Mutating a helical minibinder against a Flavobacteriales anchor domain protein

The target was an LPXTG-motif cell wall anchor domain-containing protein from Flavobacteriales, possibly just one domain of it. The site was mostly helical and rich in aromatic and aliphatic side chains, with several lysines and arginines toward the C-terminus.

Target sequence: MNYLKYTQYAYLLAGAFFVYDGVSKLNTNANQAYLSFFLAAMSVVMFLFRKKFAKKFEDRNNNQ

The starting binder had 82 residues and three helices: SLAEKILKTIKSMVKIDIDLVKNVPADFDAEEKEALITAKEKFVDVLDAKLALNAGDPNGEEKVFNAGINLMKAEIEVAKAQ

The two are predicted to dock like this:
Amino acid sequence: MNYLKYTQYAYLLAGAFFVYDGVSKLNTNANQAYLSFFLAAMSVVMFLFRKKFAKKFEDRNNNQ
Amino acid sequence: SLAEKILKTIKSMVKIDIDLVKNVPADFDAEEKEALITAKEKFVDVLDAKLALNAGDPNGEEKVFNAGINLMKAEIEVAKAQ
């Protein structure tokens, strides 16, 4: 049972939201657009860290 | 609004994620666990700042930027622990 697996997708959902928000503001508020793209990048990094942590935990449990 | 609902849903999922990681046994990679929990807490702060900005907080852009920097610092600590 990979119970840590499903919550990692919160960070992908956040990334998608921030990409959309940034694109929607490029012509109206460039500073907020750039902030949103920065946050999108940080969200993707969180997804990767969370995925790696979940895999480490699964590997430990599989050895028990 | 739709954006508000999406951000609040993400926040709820991240809070559940924090609780799940806190329940990982203490003897499993405690340094990475603590760094990851801290980064997730900073992620919640980003979501709260963005919600406030969208609701009209006159200091919202500065708050989102500062929360994002704190998240980036916390993510660097996770990278060091991995």

Every structure and change in binding described here was computed, and none was measured in the lab. Each candidate was made from the best design so far, called the baseline.

The first candidate, A79R, was predicted to be tolerated. In the binder's third helix, arginine lay against target F49 just as alanine had, while binder Q82 lost its hydrogen bond to the F49 backbone. The starting design remained the baseline.

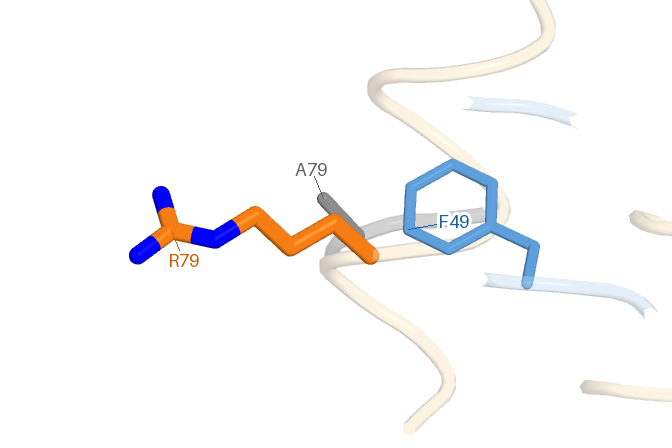
A79R beside target F49, with the old side chain in gray, the new one in orange and the target in blue. In every panel, a dashed line is a polar contact in that particular model; the text follows the consensus of the predictions, so the two can differ.

Next came N54D in the second helix, with a neutral predicted effect. Asparagine had only grazed target K25, whereas aspartate formed a salt bridge with it. Such a bridge may barely repay the cost of pulling charges away from water. The mutation was not kept.

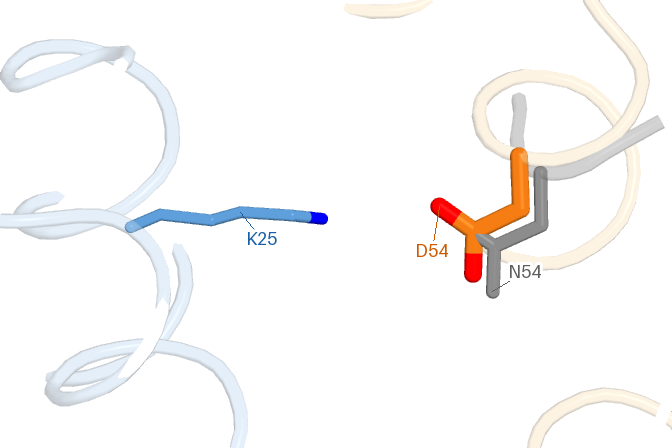
N54D with target K25.

L36A, also in the second helix, was predicted to be advantageous and became the baseline. Leucine had rested on target F53, while alanine made no lasting contact, and binder V21 and K33 also came off that ring. The lost contacts do not explain a gain, but a large side chain may have crowded this spot.

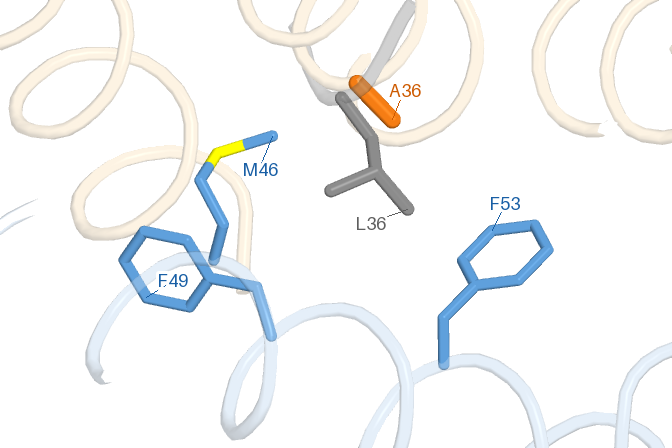
L36A with target M46, F49 and F53.

For D17M/L20V in the first helix, the predicted effect was negative. Binder D17 had hydrogen-bonded to target T7 and Y11 and formed a salt bridge with R50. Methionine still touched T7 and Y11 but replaced none of those polar bonds, and the shorter valine lost leucine's contact with target Y3. Losing the polar network is a plausible cause, though neither mutation was tested alone. Both were discarded.

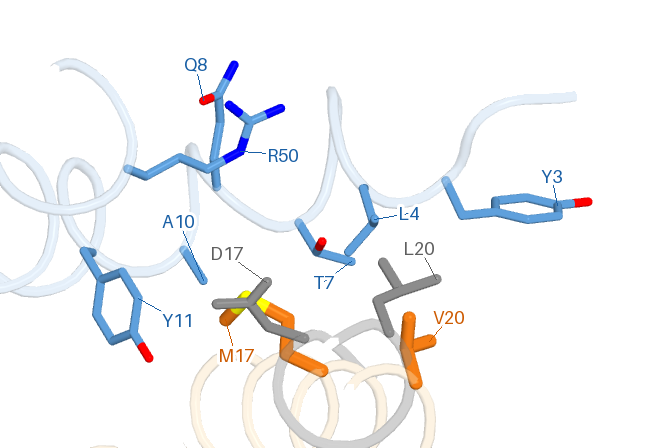
D17M/L20V with target residues including Y3, T7, Y11 and R50.

A3P made no appreciable difference to predicted binding and was set aside. Proline met target F17 as alanine had. It often disrupts helices, but probably fitted here because the first turn of a helix does not need its backbone NH groups for helical hydrogen bonds.

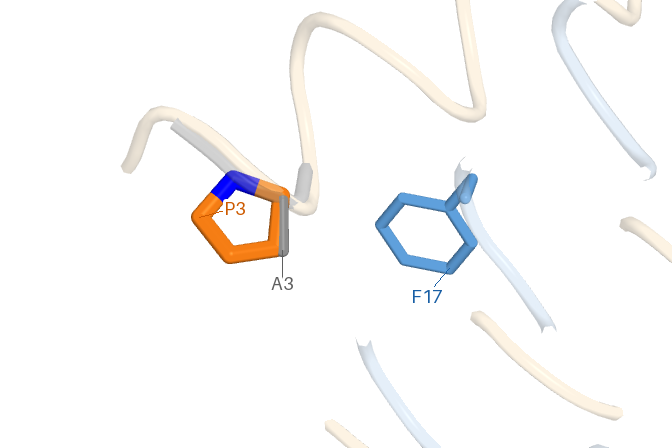
A3P beside target F17.

A79L was predicted to be tolerated, leaving the baseline unchanged. Leucine kept the contact with target F49, and binder Q82 gained a hydrogen bond to target K52, while binder F28 lost touch with target F57. Alanine, arginine and leucine all seemed to serve about equally here.

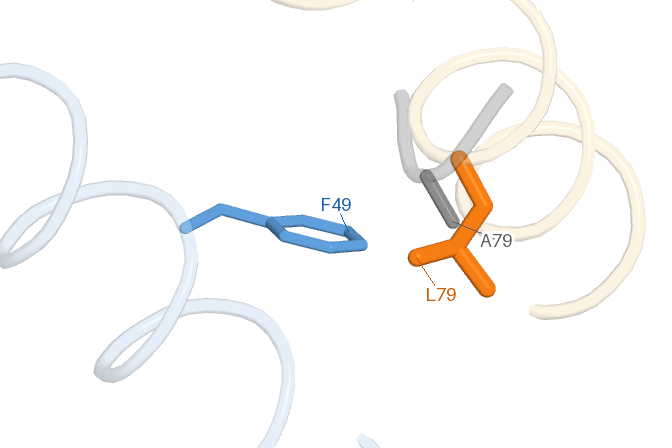
A79L beside target F49.

The predicted effect of K40E, in the second helix, was positive. Lysine had placed its charge close to the similarly charged target R50. Glutamate formed a salt bridge with that arginine and a hydrogen bond to target Y11, while staying against target M46. Relief of charge repulsion probably contributed, and K40E joined L36A in the baseline.

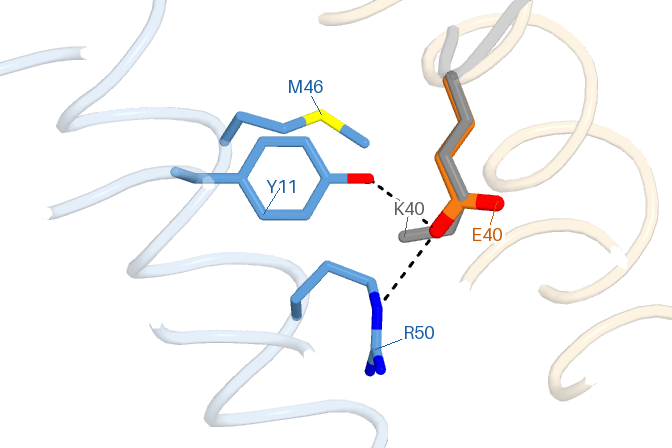
K40E with target Y11, M46 and R50.

A36R was predicted to be damaging. Alanine had scarcely reached target M46, whereas arginine lay against target F53 and hydrogen-bonded to the F49 backbone. Elsewhere, binder Q82 lost its bond to that backbone, and binder D17 its bond to target Y11. Since both leucine and arginine fared worse than alanine, this position apparently suited a small residue. Alanine stayed.

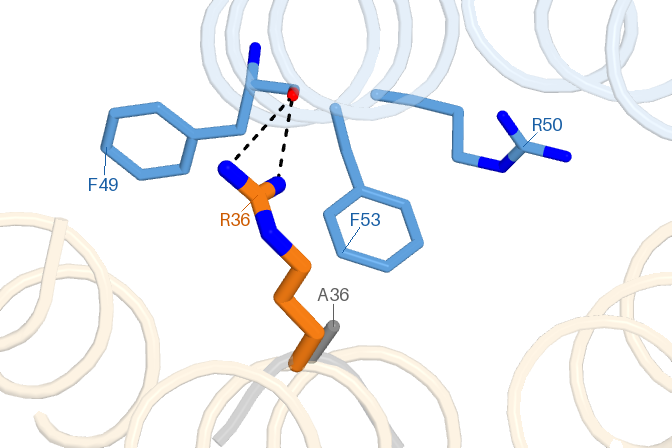
A36R with target F49, R50 and F53.

V14M, in the first helix, had a negative predicted effect and was dropped. Methionine kept valine's contact with target Y11 and also reached A10, but binder D17 lost its hydrogen bond to Y11 and its close packing against target R50. The longer side chain may have disturbed the neighboring polar network.

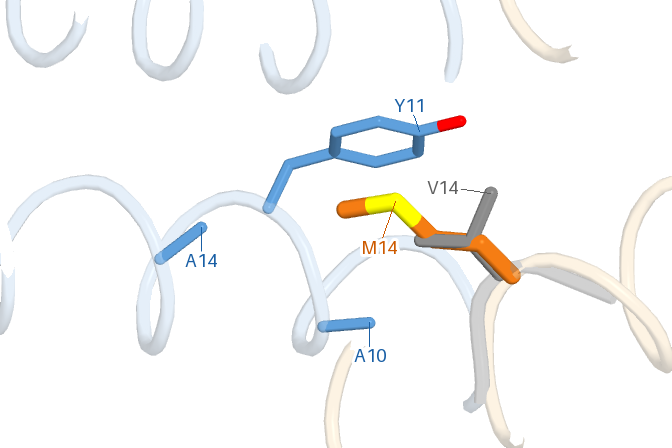
V14M with target A10, Y11 and A14.

With D29Y, in the loop after the first helix, predicted binding was essentially unchanged. A salt bridge to target K56 gave way to tyrosine packing against the same lysine, so one interaction may have offset the other. The baseline kept its aspartate.

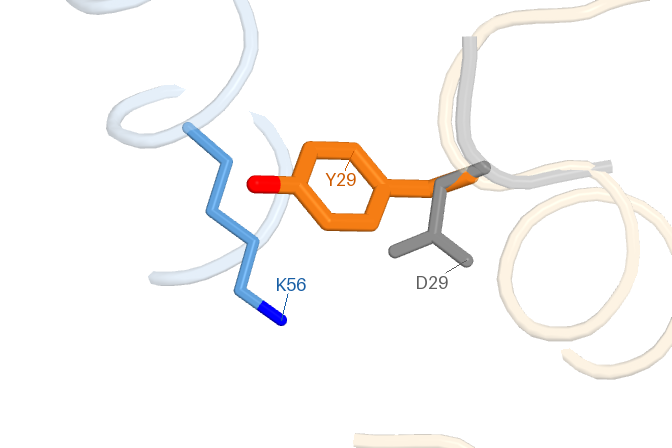
D29Y beside target K56.

V78I, near the end of the third helix, was predicted to be tolerated. Valine had touched target F49, and isoleucine reached M46 as well, while binder Q82 lost its hydrogen bond to the F49 backbone. It was not carried forward.

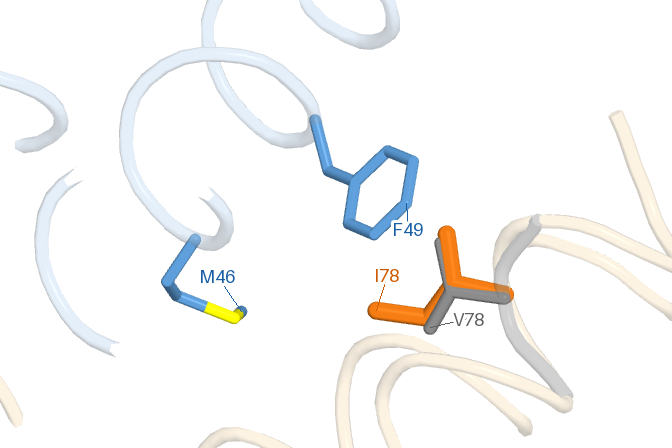
V78I with target M46 and F49.

At the same position, V78L had a neutral predicted effect. Leucine also spanned target M46 and F49, while binder E75 lost contact with F49. Extra hydrophobic bulk seemed to offer no net benefit in either shape, so valine remained.

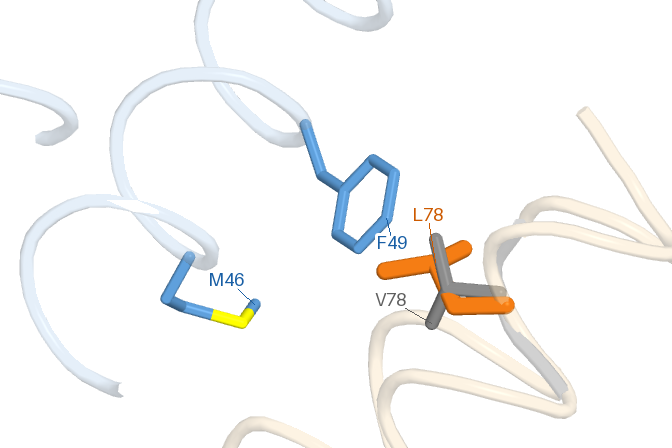
V78L with target M46 and F49.

The candidate A3P/E40I was predicted to be advantageous, and both mutations entered the baseline. Proline again preserved the contact with target F17. Isoleucine stayed against target M46 but gave up glutamate's bonds to target Y11 and R50, and binder D17 gained packing against Y11. A3P alone had been neutral on an earlier baseline, which points to E40I as the likelier cause. Both replacements for K40 removed a positive charge near target R50, and a hydrophobic side chain may have suited neighboring M46 better still.

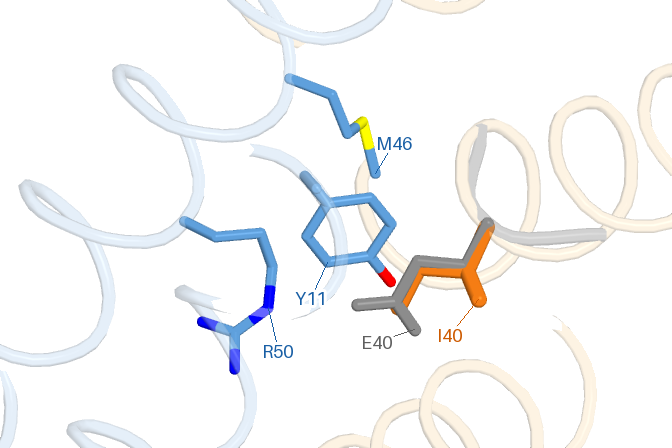
E40I with target Y11, M46 and R50.

E75Q in the third helix left predicted binding about level and was not retained. Glutamate had lain across target M42, V45, M46 and F49. Glutamine kept the V45 and F49 contacts and hydrogen-bonded to the M42 backbone, suggesting that the negative charge was dispensable.

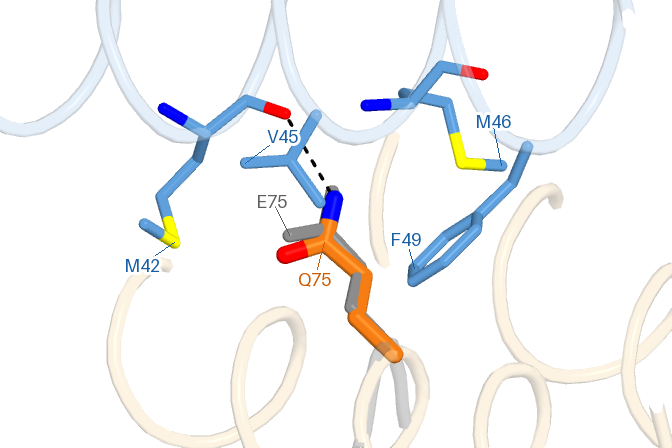
E75Q with target M42, V45, M46 and F49.

N54A was predicted to be tolerated. The faint contact with target K25 disappeared and nearby bonds rearranged, with binder E61 switching its hydrogen bond from target Q32 to N29. As aspartate had also been neutral, position 54 appeared to matter little. The baseline stood.

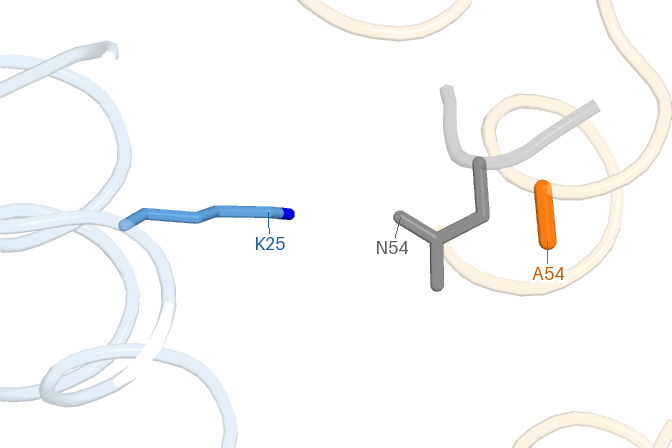
N54A with target K25.

For V46Y in the second helix, the predicted effect was strongly negative. Tyrosine kept valine's contact with target L39 and added F18, but binder L7 lost its contact with F18, and binder I6 came off target F17. The large ring may have wedged the first helix away from this aromatic patch. The mutation was rejected.

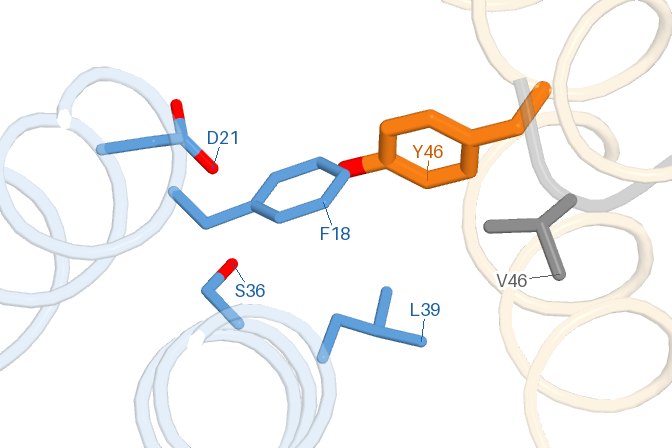
V46Y with target F18, D21, S36 and L39.

The best design overall was A3P/L36A/K40I, which had a confidently modelled interface and was predicted to bind far better than the start.

Final sequence: SLPEKILKTIKSMVKIDIDLVKNVPADFDAEEKEAAITAIEKFVDVLDAKLALNAGDPNGEEKVFNAGINLMKAEIEVAKAQ

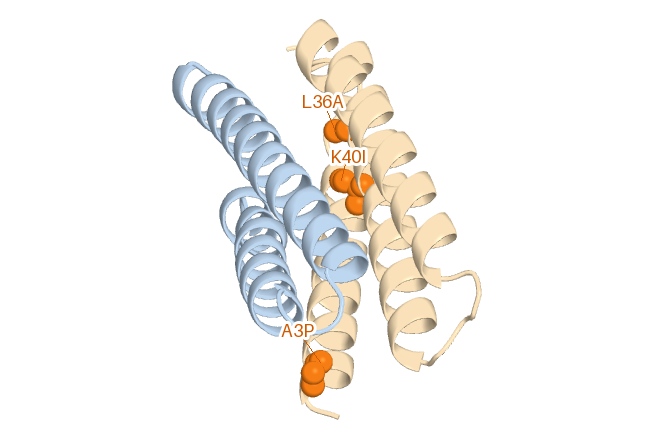
The final complex, with the target in pale blue, the binder in pale orange and side chains that differ from the start as orange spheres.

Against this target, the predictions favor a broad hydrophobic face around a polar anchor, binder D17, which bonded to target T7, Y11 and R50. Binder I6 and L7 covered the target's F17/F18 patch, binder F43 met target Y11 and A14, and binder F28 lay against target F53 and F57. Acidic binder residues paired with target K56 and R60, and the third helix covered target M42 and F49. Many of these positions were never mutated, so their importance rests on modelled contacts alone.

The clearest predicted preferences are a small residue at binder position 36 and no positive charge at 40, where isoleucine appeared best of those tried. Positions 3, 29, 54, 75, 78 and 79 accepted the substitutions tested. The predictions argue against replacing D17 and L20 together, and against enlarging the valines at 14 and especially 46, where new contacts came at the expense of existing ones.